Mutating a minibinder against a DUF4468 protein

The target is a DUF4468 domain-containing protein from Chryseobacterium.

Target sequence: MMKNLLALFLFIYSISFAQKSQIESKVTFSDNRTVDAKIPFITNLFDSNQIDEITISDRKVKILENGQAIKYQPSEIQKIEFVDLKGKPRVFIYFPLESTKTLVELVYDGRKIKWLKAYRRHGYDGSTLTSDVLYKGDIRQPLSLFVNNRKKLKELTADKPELEPLIENINYNRLKEEDLIDLLKRYDE

Starting binder sequence: SEQEKAEIRLIMKGTRESLQRAEDPEGMAEFLRAAREVIRYPPLRRLLRRKAREWEELARSGLDEDEINKRYLRLFAKMFRDLEELEREVRRR

A model of the two together, with the target as the first chain:
């Protein structure tokens, strides 16, 4: 991977220029029709294997069908599925309880609880911000550095108090996705 | 200059995205070293070199997880403050 060459190139062209690419996806529309299509994406300036999710979580969802770009409202899309540049399966869905304006990422989809990521652009430096949120039915519980995550997770999973030691051991300051998924899977059991 | 402002904003962007993705200290040092290779503004180049060393020291520290977490967050907070100070200096010129 050529991180230094990509960074140099983007500097020459002033900043937010990113390498454009396309990725194979399966798109399910709101009417349950499914197509194989390509989605355009950009990558992180300093990691060319890291997609920038903002292009999928935009106010218009751009999909390449038969070589033509078609823009859809998020409400016209049920989900988009693809494998990212690091080999990880990704799912983006229309979830209007969280956002009517963009798709959100479905990180974990359990019987009782879902973990979603919402993406937005920082207004000053253009960084892609991520909001982590859990949904237990209609109960919305954000996770962040500004939330007492241990207390809130204990409240959310209070019907299974045996999970409290696991909740205490998770590093919420440097959250690893697998650690939270393991907790959520145990809760769904 | 506009180039100097753009460079500072680029580093703010990379730093904020690294925090969002919970980049480990070794990865932060690598990011800052790579960024320094394309930055021309000398005070920012010096800042990046100093910060890369601080992150590398944290990566090699052997400290327990609670102490690493405190230093981790402190390094990000200081990085943003130092970038904002450089931005103010550029704006005054």
């Amino acid at each position: 991977m050529m991180k230094n060459l990509l960074a140099l190139f983007l500097f020459i062209y002033s900043i937010s220029f990113a390498q454009k690419s396309q990725i194979e996806s399966k798109v399910t529309f709101s009417d349950n029709r499914t197509v194989d299509a390509k989605i355009p994406f950009i990558t992180n300036l300093f990691d060319s294997n890291q997609i920038d999710e903002i292009t999928i979580s935009d106010r218009k969802v751009k999909i390449l069908e038969n070589g033509q770009a078609i823009k859809y409202q998020p409400s016209e899309i049920q989900k988009i599925e693809f494998v990212d540049l690091k080999g990880k399966p990704r799912v983006f869905i229309y979830f209007p309880l969280e956002s009517t304006k963009t798709l959100v990422e479905l990180v974990y989809d359990g019987r009782k609880i879902k973990w979603l990521k919402a993406y937005r652009r920082h207004g000053y430096d253009g960084s892609t911000l991520t909001s982590d949120v859990l949904y237990k039915g209609d109960i919305r519980q954000p996770l962040s550095l500004f939330v007492n995550n241990r207390k809130k997770l204990k409240e959310l999973t209070a019907d299974k108090p045996e999970l409290e030691p696991l909740i205490e051991n998770i590093n919420y300051n440097r959250l690893k996705e697998e650690d939270l998924i393991d907790l959520l899977k145990r809760y769904d059991e | 200059s506009e180039q100097e402002k753009a460079e500072i904003r680029l580093i703010m962007k990379g730093t904020r995205e690294s925090l969002q993705r919970a980049e480990d200290p070794e990865g932060m040092a690598e990011f800052l070293r790579a960024a320094r290779e394309v930055i021309r503004y000398p005070p920012l180049r010096r800042l990046l070199r100093r910060k890369a060393r601080e992150w590398e020291e944290l990566a090699r520290s052997g400290l327990d997880e609670d102490e690493i977490n405190k230093r981790y967050l402190r390094l990000f907070a200081k990085m943003f403050r130092d970038l904002e100070e450089l931005e103010r200096e550029v704006r005054r010129r």

Every structure and every effect on binding described here is predicted by computation, not measured.

The first variant, K13L, is a far poorer predicted binder than the starting design, which remains the baseline. In helix 1 of the binder, Lys13 lies against the target's strand residues Gly126 and Ser127. With leucine there, the binder cannot be placed on the target with confidence. A branched, nonpolar side chain may be a poor match for this patch of backbone and hydroxyl groups.

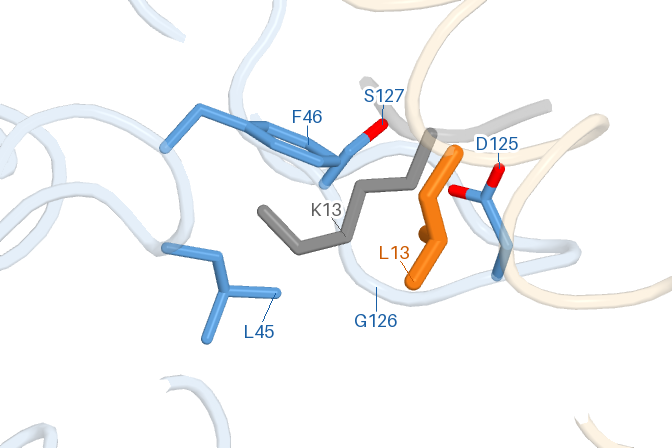
K13L with target Leu45, Phe46, Asp125, Gly126 and Ser127; the old side chain is gray, the new one orange and the target's residues blue. Throughout, dashed lines are the polar contacts of just the one model drawn; the discussion ignores those that don't recur across predictions.

A34K/N69D/L73F is predicted to improve binding, and it becomes the baseline. In helix 4, Asp69 keeps the hydrogen bond that asparagine made to target Asn171 and replaces a hydrogen bond to target Arg174 with a salt bridge. Phe73 touches target Asn173, as leucine did, but its larger ring also reaches the nonpolar Leu145. In helix 2, Lys34 only grazes target Phe46, where alanine had no lasting contact. The helix 4 changes look more substantial, but this variant cannot apportion the credit.

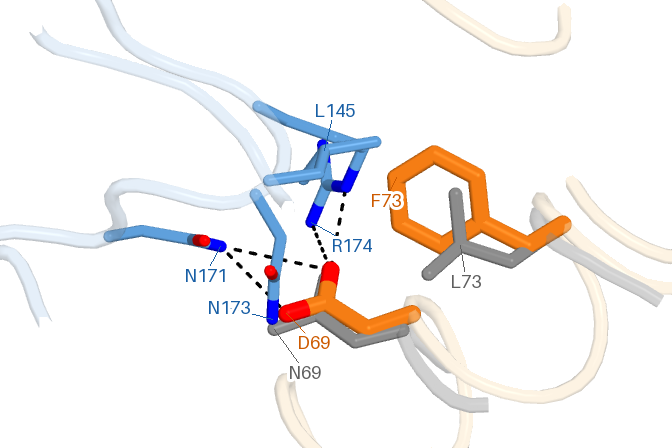
N69D and L73F with target Leu145, Asn171, Asn173 and Arg174.

With M12F, predicted binding is essentially unchanged, and the baseline keeps Met12. Either side chain at this helix 1 position rests against the target's loop residues Tyr124 and Asp125. The site seems to accept a flexible chain or an aromatic ring, and the ring finds no new partner.

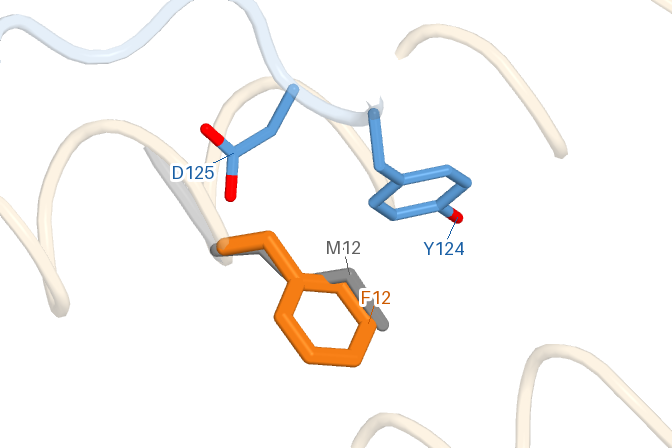
M12F with target Tyr124 and Asp125.

L48A/D69N/Y72N makes predicted binding much weaker and is set aside. Binder position 48, in helix 3, has no stable contact with the target before or after. The other mutations both affect target Arg174: Asn69 still touches it but cannot form the salt bridge, and Asn72 loses the contact that tyrosine made. Binder Arg9 also slips away from target Asp125. A looser hold on the target's arginine is a plausible cause, although removing a leucine could also disturb the binder's own fold.

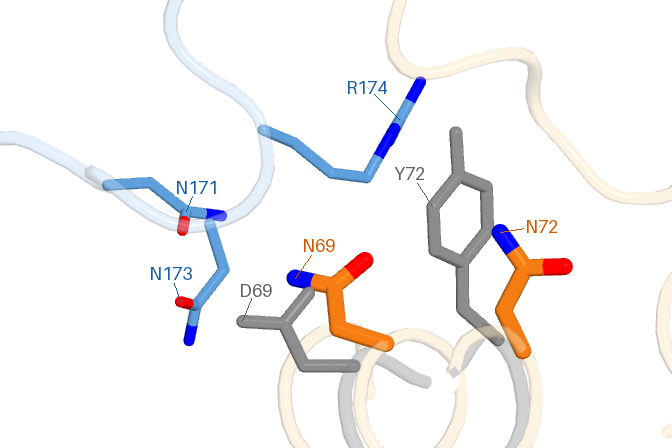
D69N and Y72N with target Asn171, Asn173 and Arg174.

E17H is predicted to impair binding severely, so Glu17 stays. This helix 1 glutamate forms hydrogen bonds to target Asn44 and the backbone of Thr128, and it lies against Ser127. Histidine retains only the bond to Asn44, and binder Met12 loses touch with target Asp125. The mutation does remove a negative charge from beside target Asp52, but the glutamate's hold on the strand apparently matters more than that repulsion.

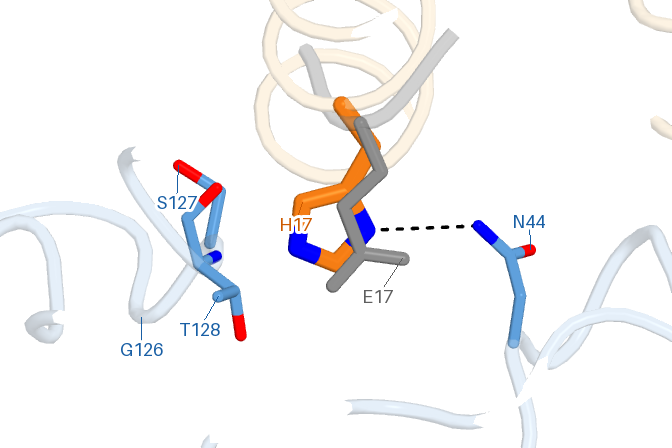
E17H with target Asn44, Gly126, Ser127 and Thr128.

R9V leaves predicted binding about where it was and is not carried forward. Valine, like the arginine it replaces in helix 1, sits against target Tyr124 and Asp125, while binder Asp69 gains a hydrogen bond to target Asn173. Neither length nor positive charge seems essential at position 9.

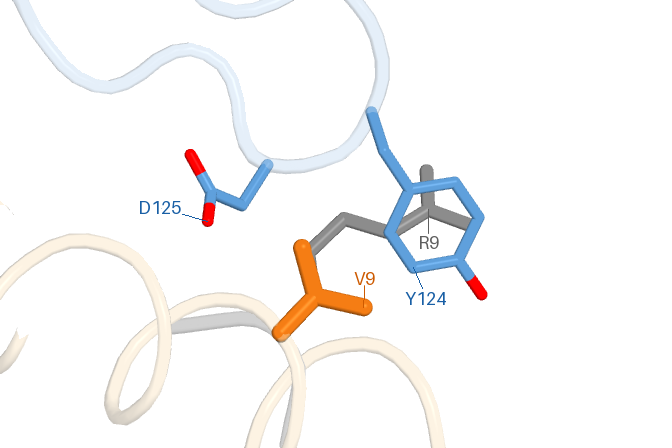
R9V with target Tyr124 and Asp125.

The reversion D69N, on its own, makes little difference to predicted binding, and the baseline retains Asp69. Asparagine keeps the hydrogen bond to target Asn171, touches Asn173 and holds Arg174 by a hydrogen bond in place of the salt bridge. The charge therefore appears dispensable. This points to L73F or A34K as the source of the earlier gain, with the contacts favoring L73F.

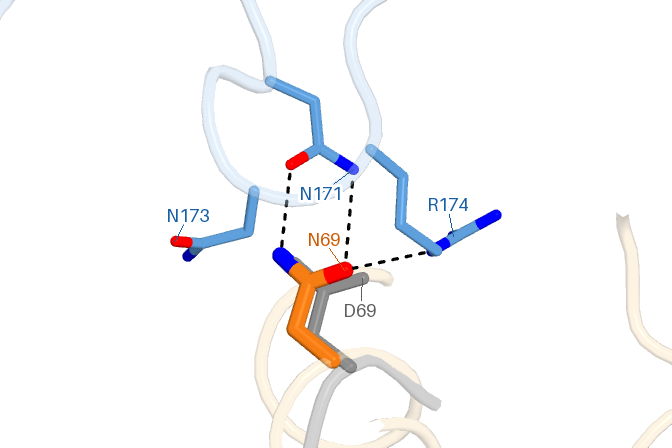
D69N with target Asn171, Asn173 and Arg174.

A22Q/F31R/F73A is a much poorer predicted binder, and the baseline stands. In the binder's loop, Ala22 touched only target Arg174, whereas Gln22 also reaches Leu145 and Leu175 and bonds to the backbone of Tyr172. In helix 2, Arg31 stays against target Phe46 and adds a salt bridge to Asp47, and elsewhere binder Leu19 meets target Leu145. Ala73, however, gives up target Leu145 and Asn173 and touches Phe146 instead. The loss of the aromatic rings may outweigh the new contacts, though no single mutation can be blamed.

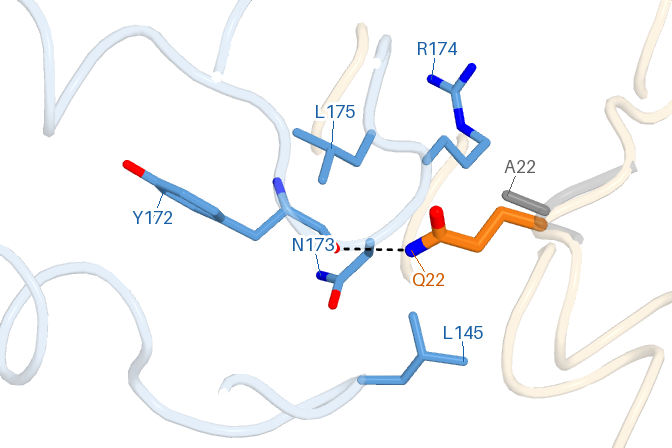
A22Q with target Leu145, Tyr172, Asn173, Arg174 and Leu175.

Predicted binding is far weaker with R9D, which is dropped. Aspartate loses the arginine's contacts with target Tyr124 and Asp125, and the effect spreads along helix 1: Met12 leaves both of those residues, and Lys13 leaves target Asp125. A new hydrogen bond from binder Asp69 to target Asn173 does not compensate. Since neutral valine is tolerated here, repulsion from the target's Asp125 is a likelier explanation than the missing positive charge.

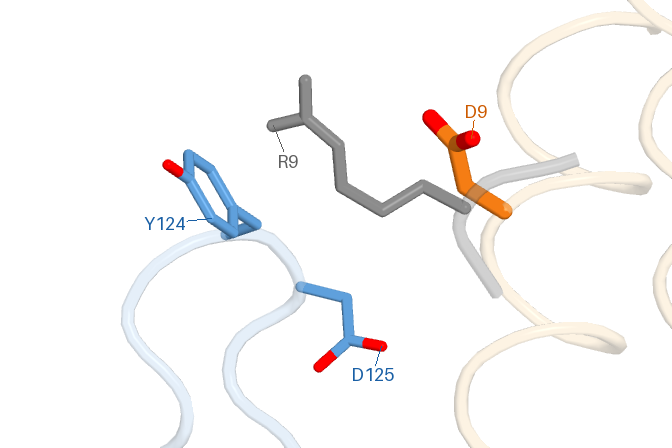
R9D with target Tyr124 and Asp125.

A22P is predicted to impair binding greatly and is not kept. Ala22 lies in the loop after helix 1, against target Arg174, and the proline variant has no reliable bound arrangement to inspect. Proline restricts the backbone and lacks an amide hydrogen, so it may distort the turn between the binder's helices.

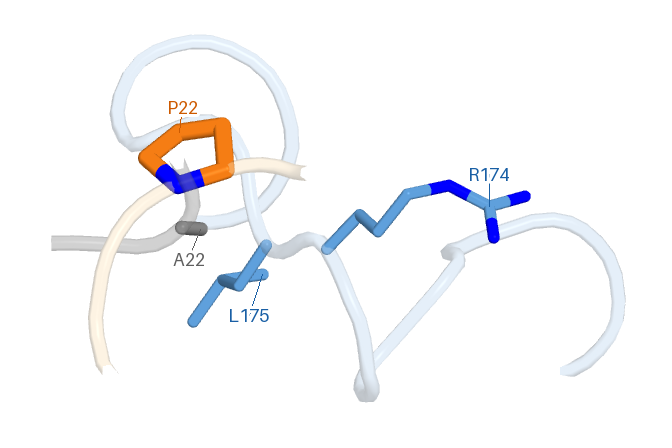
A22P with target Arg174 and Leu175.

G27Y gives a better predicted binder and is adopted into the baseline. Glycine at this helix 2 position had no stable contact, whereas tyrosine reaches the target's loop residue Asp47, lying against it and forming a hydrogen bond. A long side chain tipped with a hydroxyl donor suits a carboxylate, and this probably explains the gain. Elsewhere, binder Glu2 meets target Leu8, binder Glu23 comes near the like-charged target Asp47, and binder Glu17 loses its bond to target Asn44.

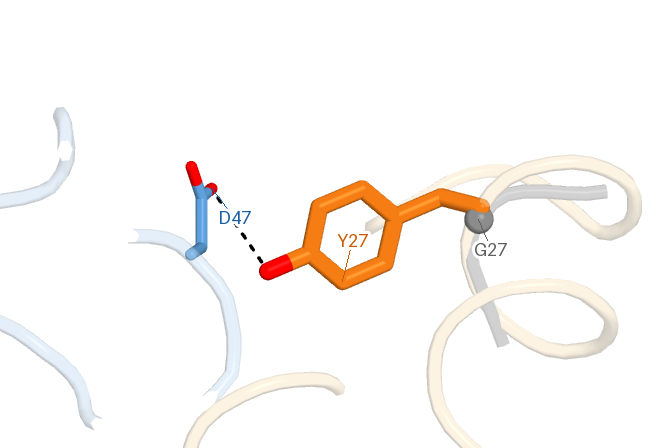
G27Y with target Asp47.

For K13T/R21T/E87L, predicted binding is much weaker, and none of the mutations is retained. In the baseline, Lys13 lies along target Asp125, Gly126 and Ser127. Arg21, also in helix 1, touches target Gln50 and forms a salt bridge with Glu53, while Glu87 in helix 4 hydrogen-bonds to target Tyr124. The variant's position on the target is too uncertain to give new contacts. Losing these long, charged side chains together may remove too much support, but their separate roles are unresolved.

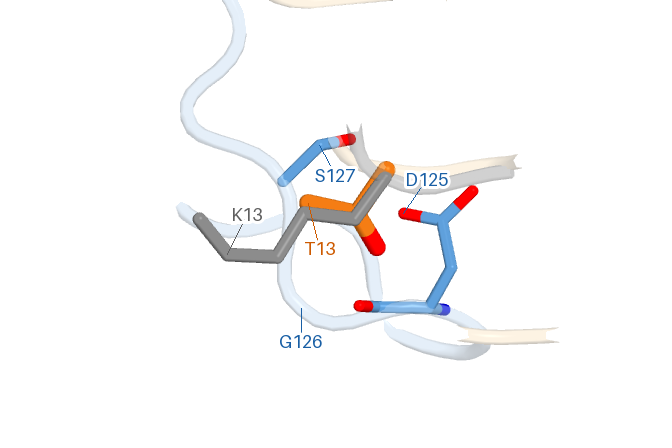
K13T, with the variant laid onto the earlier design's pose, beside target Asp125, Gly126 and Ser127.

K13R/Y27R/F73L is a far poorer predicted binder, leaving the baseline as it is. Arg13 keeps the lysine's contacts, reaches target Leu45 and forms a salt bridge with Asp52, but it also approaches the target's positively charged Arg121. Arg27 loses the tyrosine's hold on target Asp47. Phe73 by now spans target Leu145, Phe146, Asn173 and Arg174, of which leucine retains only Asn173. Among other shifts, binder Leu10 parts from target Leu45. The repulsion and the lost ring contacts could each contribute.

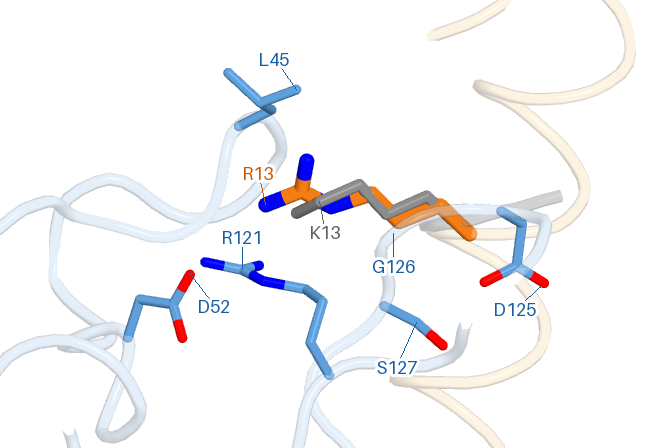
K13R with target Leu45, Asp52, Arg121, Asp125, Gly126 and Ser127.

R9H is predicted to impair binding, so Arg9 remains. In this baseline the arginine both touches and hydrogen-bonds to target Tyr124. Histidine keeps the touch without the bond, and binder Glu2 loses target Leu8. Valine made no such bond either and was tolerated in the earlier baseline, so the contacts do not fully explain the result.

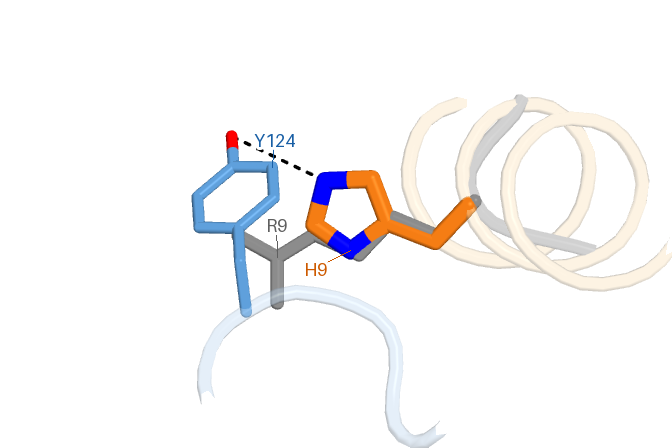
R9H with target Tyr124.

With R16K, predicted binding is far weaker, and the baseline keeps its arginine. From helix 1, Arg16 lies against the target's strand residues His122, Ser127 and Leu129 and forms a salt bridge with Asp125. Lysine preserves the charge, yet no dependable placement of the binder emerges. The site probably needs the reach of arginine and its flat guanidinium group, which can stack and donate hydrogen bonds at once.

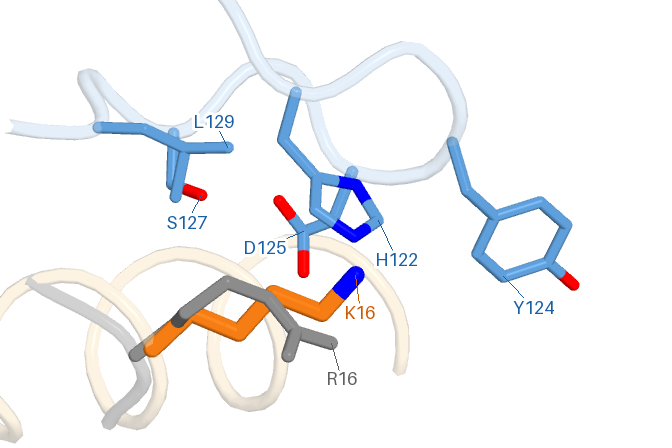
R16K, with the variant laid onto the earlier design's pose, beside target His122, Tyr124, Asp125, Ser127 and Leu129.

Y72N alone yields a much poorer predicted binder and is discarded. Tyr72 rests against target Arg174, while the shorter asparagine has no lasting contact. Binder Asp69 gains packing against that arginine and binder Glu17 regains its bond to target Asn44, but binder Glu2 loses target Leu8. Aromatic rings pair well with arginine, so the missing ring is the likely cause. This mutation may also account for much of the loss in L48A/D69N/Y72N.

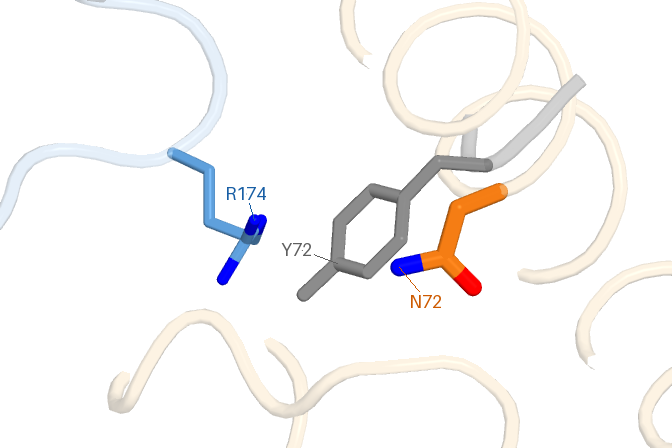
Y72N with target Arg174.

R91L has no appreciable effect on predicted binding and is not adopted. Near the end of helix 4, Arg91 forms a hydrogen bond to target Tyr124, whereas leucine makes no stable contact. That bond seems expendable, perhaps because binder Arg9 and Glu87 also bond to the same tyrosine.

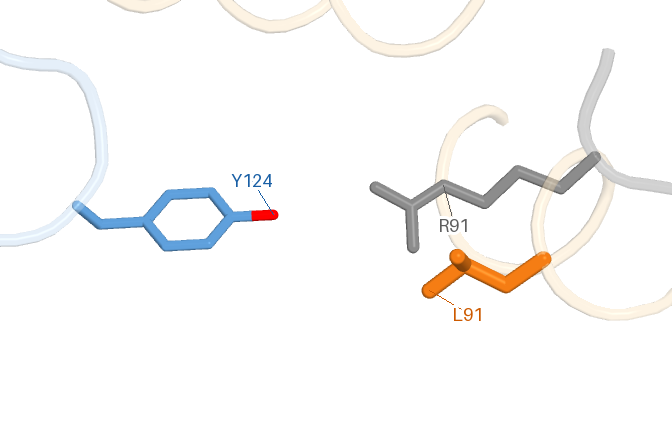
R91L with target Tyr124.

The best design overall carries G27Y/A34K/N69D/L73F. It is a far better predicted binder than the starting design, and its interface is modelled with confidence.

Final binder sequence: SEQEKAEIRLIMKGTRESLQRAEDPEYMAEFLRKAREVIRYPPLRRLLRRKAREWEELARSGLDEDEIDKRYFRLFAKMFRDLEELEREVRRR

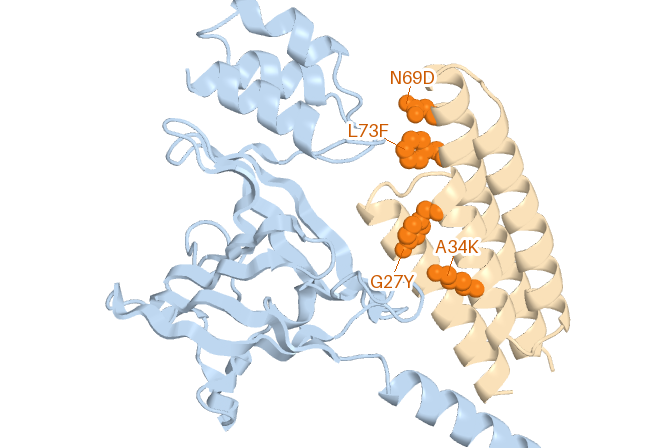
The whole final complex, with the target pale blue, the binder pale orange and the side chains that differ from the start as orange spheres.

Against this target, the predictions favor a helix 1 that lays long, charged side chains along the target's stretch from His122 to Thr130. Binder Lys13, Arg16 and Glu17 carry this part of the interface, and even lysine does not stand in for Arg16. They also favor aromatic side chains against the target's loops: binder Tyr27 on target Asp47, binder Tyr72 on target Arg174 and, less certainly because they change only alongside other mutations, binder Phe73 on target Leu145 and Phe146 and binder Phe31 on target Phe46.

The predictions leave room in the binder for valine at position 9, phenylalanine at 12, asparagine at 69 and leucine at 91. They disfavor aspartate and, to a lesser degree, histidine at 9, along with leucine at 13, histidine at 17, proline in the loop at 22 and a small polar residue in place of the ring at 72.